# Fitting a minibinder to an Arenibacter DUF3347 protein

An asparagine sits in a loop near the end of our target, a DUF3347 domain-containing protein from Arenibacter, offering hydrogen bonds amid methionines and phenylalanines. Facing it is a three-helix minibinder of 67 residues.

Target sequence: MKRKNVSMRMLTLGLVTVMTMSCKEAKKEAVQEKNAVTVEAKTNTRETTAAGTIIDSYLELKDALVADSQENAAKAGETMLKKIAEFDMASIEASEQSELKAIIATAKDKATQITKGDIATQRAHFEGLSSAIVDFVAIAGTPTTLYQQFCPMYNNNKGGMWVSAVKAVKNPYFGSGMLNCGFVQAEIN

Starting binder: QNVQFELEKLGAKSVEEPLEWLERNMRILLEKLREASEEDREDILQNMRGFREDTRAFLRRVAAAAQ

Predicted complex (target, then binder):
């Protein structure tokens, strides 16, 4: 009475079709950029733009949640509060300042909660912070392209949105439990 | 070592739910792949492979917990 099952391993389609290609990479030194560019002293001092420093602290917080690190998420939340306090509203068009103040107040509230919660609480507030960051960038701009990403399975299938500087999906709500859950929903320039 | 513990880490109601998640997310990614530019196609394929591996890793943890 033995049932013989066909193995499902026929899904080993992992056949990698061989692609031969020629790489002409030359040297290792590609040059990083020849230039040194340029000299442009765009020296990075950490504030390439005031909006950029807030976005960078958000991305640091996202990466901490991707890495399942409550401690680093709390530290990134503290950094974000400092960068928010340093943001100069006068650089924004007067007609948008009132709306931006409300957005910043929301971001400040969420970052504050993230400085002191456990990781589940941090992730719950991170969703509202991510929405505030999308709204913030829509007014204050971003120095580089960002990607709005979404995982529909988080939070009892209600989904969770976040923003990343790269297209590769690393999920900050599930972390290592389902690191690749999600997709790029939109590009923000 | 406990299957319920593995379920609780993901907020999953059963071992079958992450398999349903795999199917649902793959359908979404396939639709995005059909609309994607050639430059974006490899990123989408990598995402599909990563999520498949996430689900396989979950199933291995469940199998280990069940023995």
């Amino acid at each position: 009475m033995k049932r013989k099952n066909v193995s499902m391993r026929m899904l080993t389609l992992g056949l990698v079709t061989v692609m031969t290609m020629s790489c002409k990479e030359a040297k290792k030194e590609a040059v990083q950029e020849k230039n040194a560019v340029t000299v442009e002293a765009k020296t990075n001092t950490r504030e390439t733009t005031a909006a950029g420093t807030i976005i960078d602290s958000y991305l640091e917080l996202k990466d901490a949640l991707v890495a399942d690190s409550q401690e680093n998420a709390a530290k990134a939340g503290e950094t974000m509060l400092k960068k928010i306090a340093e943001f100069d509203m006068a650089s924004i068009e007067a007609s948008e300042q009132s709306e931006l103040k409300a957005i910043i107040a929301t971001a400040k509230d969420k970052a504050t909660q993230i400085t002191k919660g456990d990781i589940a609480t941090q992730r719950a507030h991170f969703e509202g912070l991510s929405s505030a960051i999308v709204d913030f960038v829509a007014i204050a701009g971003t120095p580089t392209t960002l990607y709005q990403q979404f995982c529909p399975m988080y939070n009892n299938n209600k989904g969770g949105m976040w923003v990343s500087a790269v297209k590769a999906v690393k999920n900050p709500y599930f972390g290592s439990g389902m690191l690749n859950c999600g997709f790029v929903q939109a590009e923000i320039n | 070592q406990n299957v319920q513990f593995e379920l609780e880490k993901l907020g999953a109601k059963s071992v079958e739910e992450p398999l349903e998640w795999l199917e649902r997310n793959m359908r979404i990614l396939l639709e995005k792949l059909r609309e994607a530019s050639e430059e974006d196609r490899e990123d989408i394929l990598q995402n599909m492979r990563g999520f498949r591996e996430d689900t396989r890793a979950f199933l291995r943890r469940v199998a280990a917990a069940a023995q």

However plausible, the structures and binding effects here are computed, not measured. Each trial mutates the current lead, initially the starting binder. Residues numbered above 67 belong to the target.

## Helix 3 and its neighbor

Binder D43 rests against target K167, while D54 hydrogen-bonds to N180 and the L179 and N180 backbone. With D43W and D54E, is binding predicted to drop? Yes, steeply, and no reliable pose emerges. Disturbed polar contacts are a possible cause, but either mutation could be responsible.

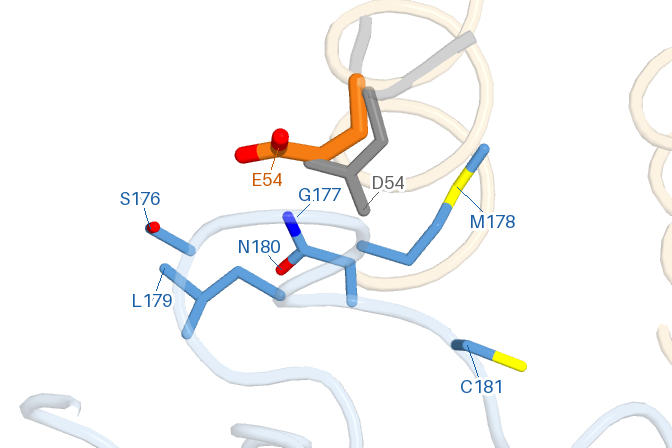
D54E overlaid on the earlier pose near M178, L179 and N180, with the old side chain gray, the new one orange and target residues blue. Each close-up shows one of several predicted models, with close polar atoms joined by dashes; the text goes by what most predictions agree on, which may be fewer bonds.

E17 grazes N157, N25 lies against M153, and D54 holds the N180 loop. Do E17D, N25Y and D54Y tighten or loosen the modelled complex? They loosen it greatly, leaving its arrangement uncertain. Tyrosine probably cannot reproduce aspartate's compact hydrogen bonding.

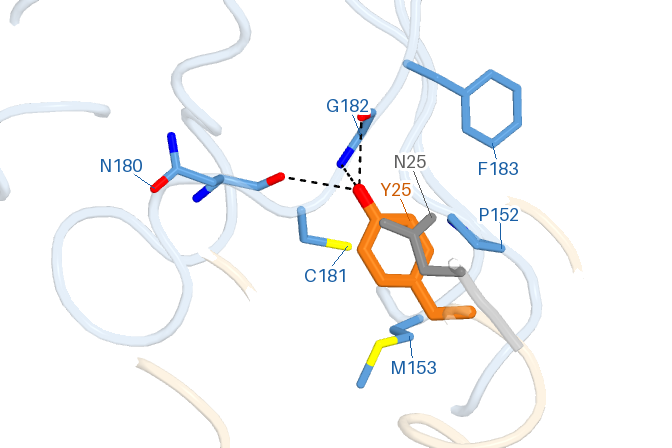
N25Y beside target P152, M153 and C181.

W21 contacts M153 and F174, D43 meets K167, and N47 touches V169 and bonds to the G182 backbone. Is the target expected to be bound less tightly after W21Y, D43E and N47W? Yes, much less, with no dependable pose. Tryptophan may be too bulky for position 47.

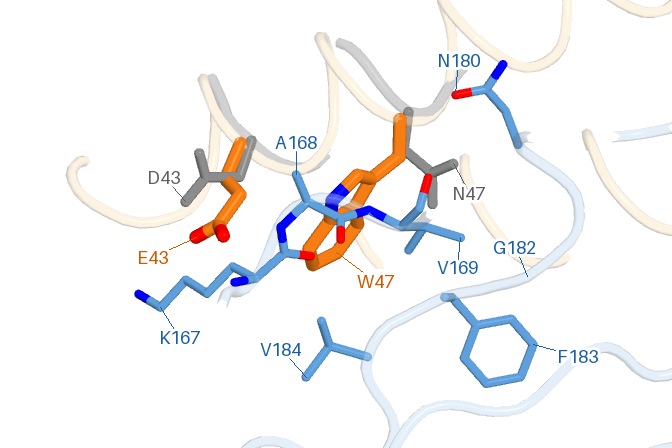
N47W and D43E overlaid on the earlier pose near target K167, V169 and G182.

## Helix 2, from M153 to F183

K9 has no lasting target contact, N25 touches M153, and K32 lies along F183. What would K9M, N25M and K32R do to binding? It is predicted to improve, and this becomes the current lead.

In a shifted pose, M9 reaches G177, M25 nestles against P152, M153, C181 and G182, and R32 adds a hydrogen bond to the V184 backbone. W21 gains N156 and N157, and L22 gains M153, though L29 slips from F183. Flexible, nonpolar methionine plausibly suits this surface, but no mutation can take sole credit.

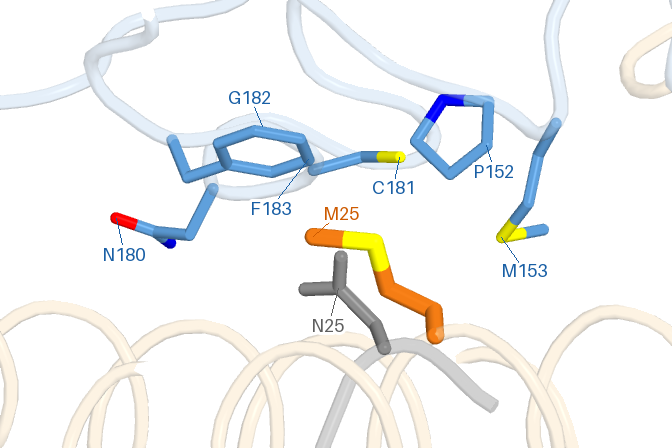
N25M among target P152, M153, C181 and G182.

G11 brushes N156, R24 hydrogen-bonds to N157, and L29 skims G182 and F183. Would G11I, R24Y and L29F mature affinity? No, predicted affinity erodes. The binder shifts, and Y24 meets P152 in place of the N157 bond. W21 loses N156 and N157, and L10 loses F174, which probably outweighs the gain.

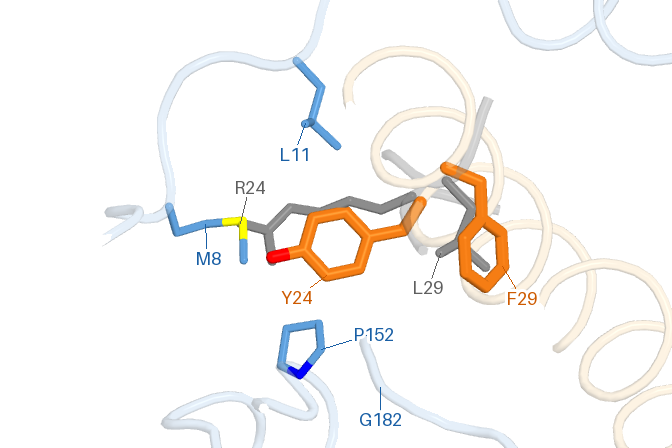
R24Y and L29F near target P152 and G182, with the old binder overlaid on the new pose.

## Around the N180 loop

M25 covers the patch around P152 and C181, and D54 bonds to the N180 loop. Do M25V and D54R compromise recognition? Yes, severely in the model, which finds no convincing pose. Valine has less reach, and arginine's side chain cannot accept hydrogen bonds from backbone amides; either could matter.

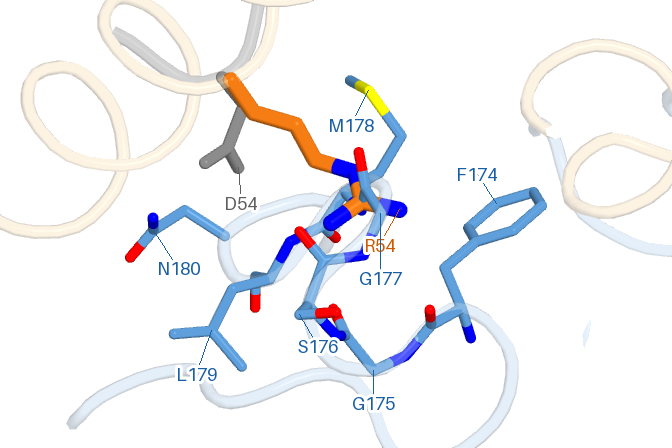
D54R overlaid on the earlier pose beside target M178, L179 and N180.

M9 touches G177, and F51 sits against M153, M178, N180 and C181, beside D54's hydrogen bonds. Given M9D, F51M and D54W, is binding predicted to drop? Yes, sharply, and the binder cannot be placed reliably. Aromatic packing and polar anchoring may both suffer.

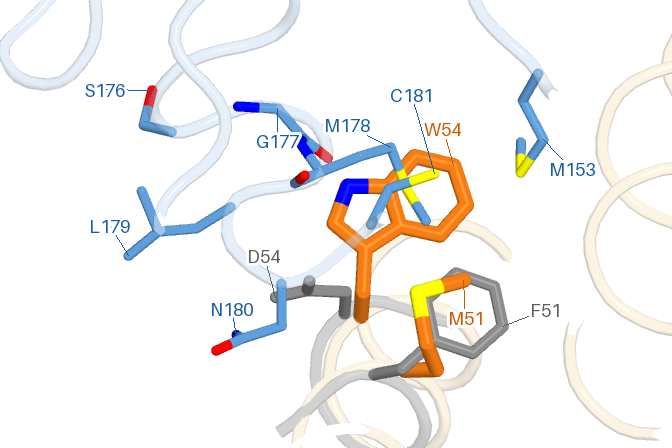
D54W and F51M overlaid on the earlier pose near target M153, M178 and N180.

N47 bonds to G182 and D54 to L179 and N180, while F58 grazes M178. Do N47Y, D54L and F58Y tighten or loosen the computed complex? They loosen it drastically, with no trustworthy pose. Leucine resembles aspartate in shape but lacks its oxygens, so lost hydrogen bonds are a likely contributor.

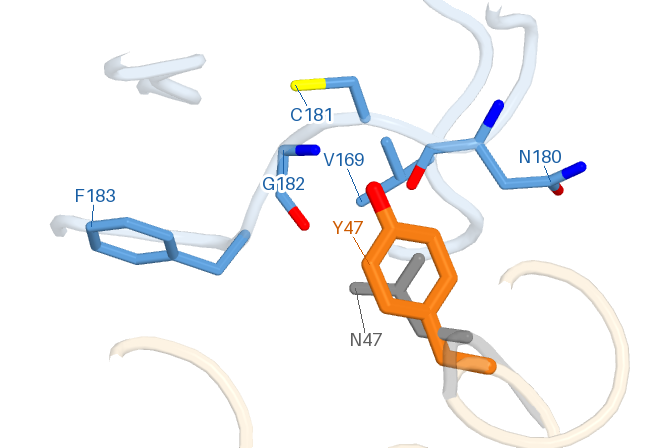
N47Y overlaid on the earlier pose near target V169 and G182.

## The M153, F174 and M178 patch

L10 contacts M153 and F174, A12 brushes N156, and I28 meets P152 and F183. Will the target be held less tightly after L10A, A12I and I28N? Yes, far less, the model predicts. A10 hardly reaches F174, I12 finds no stable partner, and N28 keeps only F183. Reduced hydrophobic coverage is the likely cost.

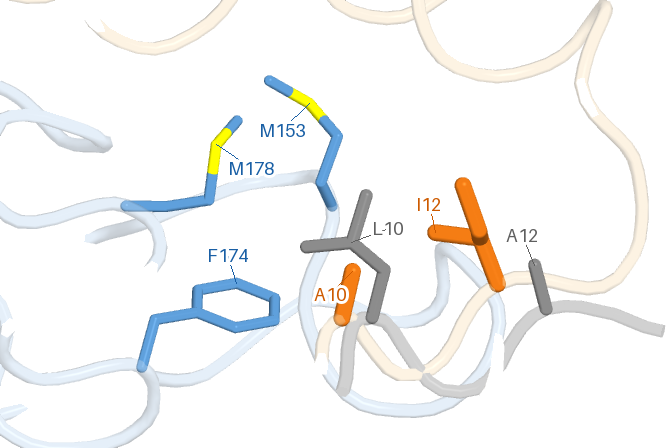
L10A and A12I with target M153, F174 and M178.

W21 touches M153, N156 and N157, M25 spans the P152 patch, and T55 skims M178. Suppose W21F, M25N and T55M are introduced: what happens? Predicted binding weakens greatly. F21 loses N156, N25 retains only P152, and M55 stays marginal. A short, polar residue at 25 probably leaves that patch underfilled.

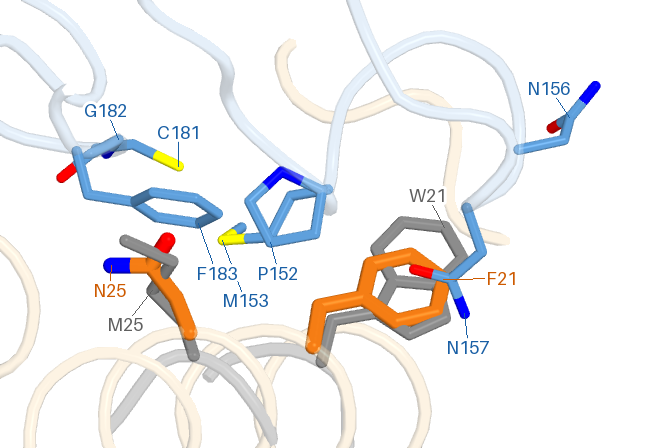
M25N and W21F near target P152, M153, N156 and N157.

F5 makes no persistent target contact, and L22 leans on M153. Would F5E and L22M count as affinity-maturing? Yes, computed affinity rises, and both join the current lead. E5 stays unengaged, M22 touches both M153 and M178, and M25 picks up F183. Methionine's longer reach may explain the gain, though it is not tested alone.

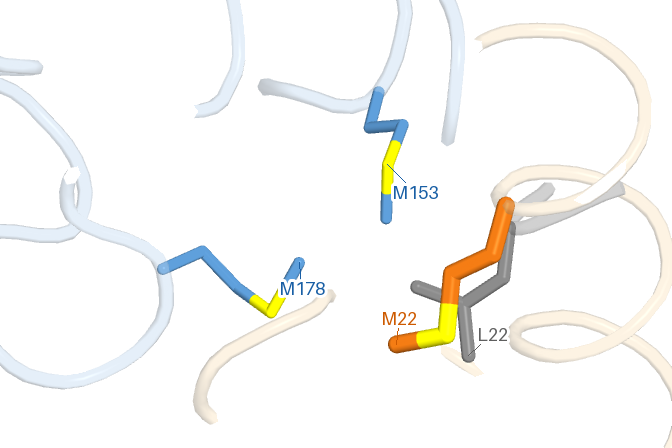
L22M with target M153 and M178.

L10 rests on M153 and F174, W21 on M153, N156 and N157, and D43 just reaches K167. Do L10F, W21S and D43Q compromise recognition? No, predicted recognition improves, and all three are carried forward.

F10 adds M178, perhaps because a broad ring packs well against methionines. S21 keeps M153 and hydrogen-bonds to N157, while Q43 lies against K167 and bonds to its backbone. Any of these could contribute.

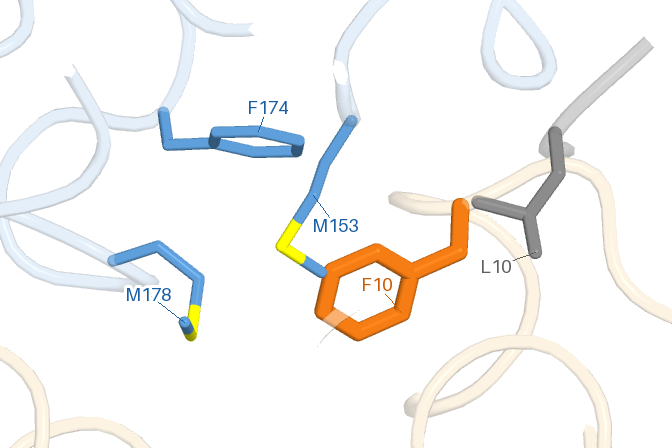
L10F beside target M153, F174 and M178.

S21 now bonds to N157, M22 bridges M153 and M178, and Q43 holds K167. Assuming S21R, M22F and Q43D, is binding predicted to drop? Yes, by a wide margin. The pose moves: R21 meets M153 and M178, F22 disengages, D43 only grazes K167, and M9 leaves G177. A rigid ring may not fit where methionine bends.

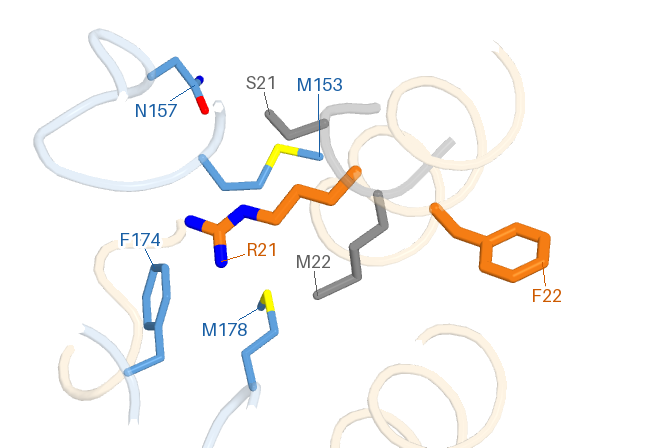
S21R and M22F near target M153, N157 and M178.

## K167 and the other loop contacts

E35 and E39 have no regular target partners, while Q43 bonds to the K167 backbone. Do E35L, E39S and Q43Y tighten or loosen the modelled complex? Neither appreciably, so the current lead stays. In a shifted pose, L35 and S39 remain unengaged and Y43 lies against K167 and V184, possibly offsetting the lost hydrogen bond.

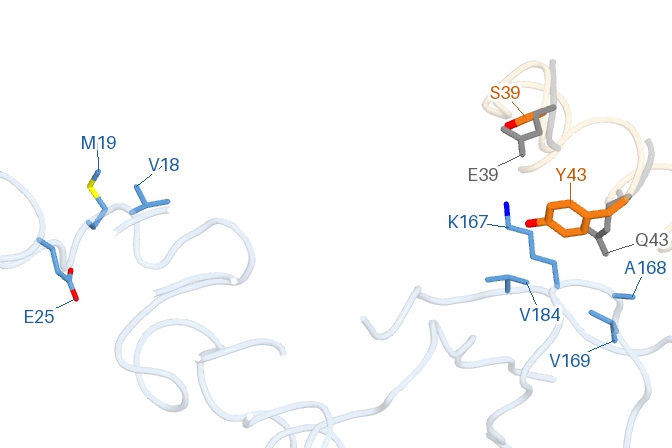
Q43Y and E39S with target K167, V169 and V184.

F10 covers M153, F174 and M178, S37 lacks a stable contact, and R61 brushes G177. Is a weaker grip expected after F10T, S37F and R61W? Yes, much weaker. T10 keeps F174 and gains a backbone hydrogen bond with N156, but gives up both methionines, probably a poor trade. Neither new aromatic engages, and M9 loses G177.

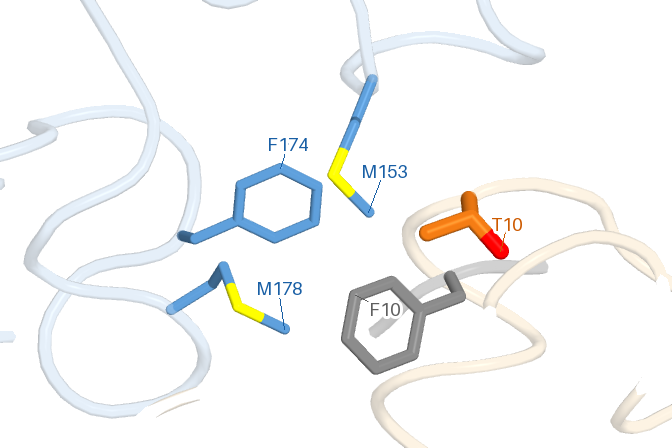
F10T beside target M153, F174 and M178.

R32 contacts F183 and bonds to V184, S37 is unengaged, and D54 grips the N180 loop. What would R32F, S37M and D54Q do? Binding is predicted to weaken. Q54 preserves the loop hydrogen bonds, F32 keeps F183, and M37 finds no partner. However, the pose shifts, and the V184 bond and G50's backbone bond to N180 disappear, which may explain the decline.

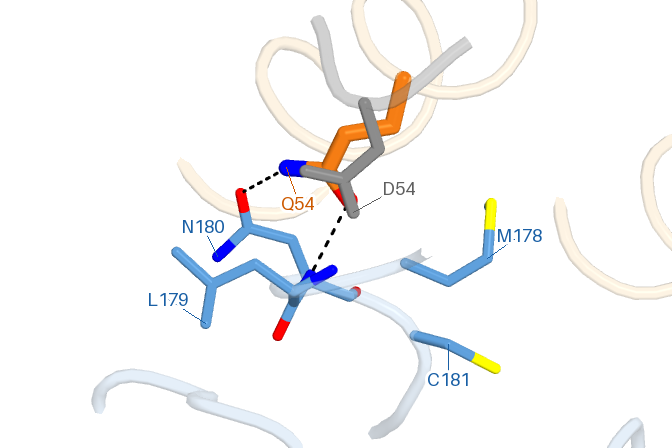
D54Q beside target M178, L179, N180 and C181.

E5 has no firm contact, S21 bonds to N157, and Q43 to K167. Would the reversions E5F, S21W and Q43D mature affinity? No, predicted affinity stays about flat, and the current lead is kept.

As the binder shifts, W21 regains N156, D43 scarcely touches K167, and F10's backbone and R61 bond to the backbones of N156 and G177, respectively. This tolerance hints that M22 and F10 supplied much of their trials' gains.

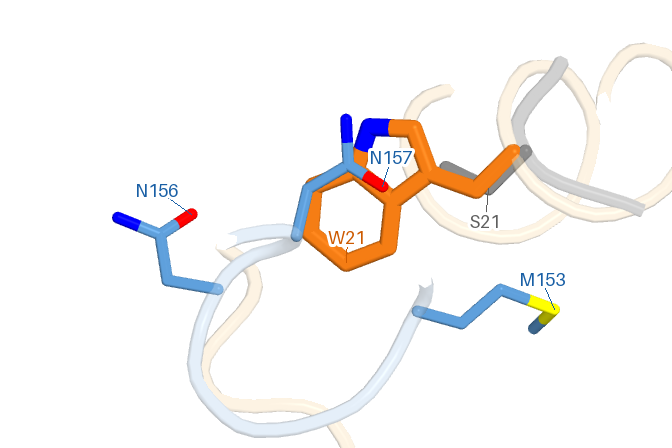
S21W near target M153, N156 and N157.

M9 touches F174 and G177, S37 has no steady partner, and D54 bonds to L179 and N180. Do M9A, S37N and D54L compromise recognition? Yes, predicted recognition falls heavily, with no credible pose. Leucine again cannot supply the loop's side-chain bonding partner, and shortening M9 may add to the loss.

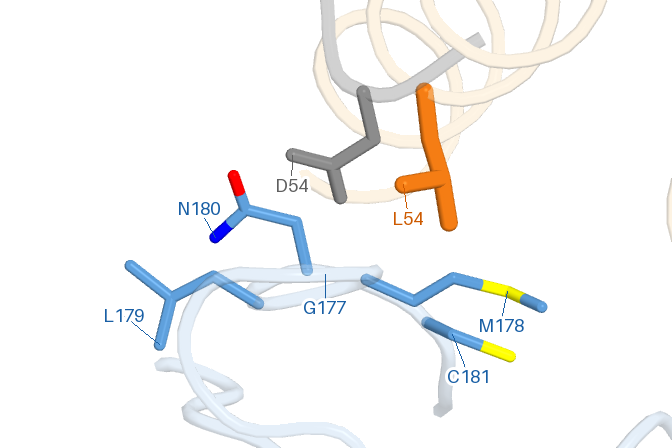
D54L beside target M178, L179 and N180.

## What this target wants

The best design carries F5E, K9M, L10F, W21S, L22M, N25M, K32R and D43Q. It is predicted to bind far better than the start, with a confidently modelled interface.

Final binder: QNVQEELEMFGAKSVEEPLESMERMMRILLERLREASEEDREQILQNMRGFREDTRAFLRRVAAAAQ

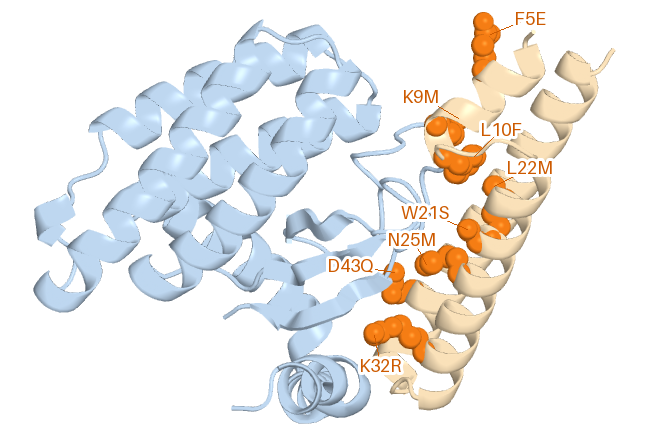
The final complex, with the target pale blue, the binder pale orange and mutated side chains as orange spheres.

The predictions favor broad nonpolar coverage of target M153, F174 and M178, using phenylalanines at binder positions 10 and 51 and methionines at 9 and 22. M25 and I28 extend that coverage to F183.

They also favor polar groups that meet the target's loop backbone, above all D54 at L179 and N180, with R32 at V184. G50's backbone bonds to N180, N47 rests on V169, and D40 forms a salt bridge with K167. Positions 5, 21 and 43 appear more forgiving.

The predictions argue against small residues at 10 or 25, aromatic rings at 22 or 47, and replacing D54, where only the glutamine variant keeps a reliable pose. Because mutations always came in groups, each of these preferences remains an inference.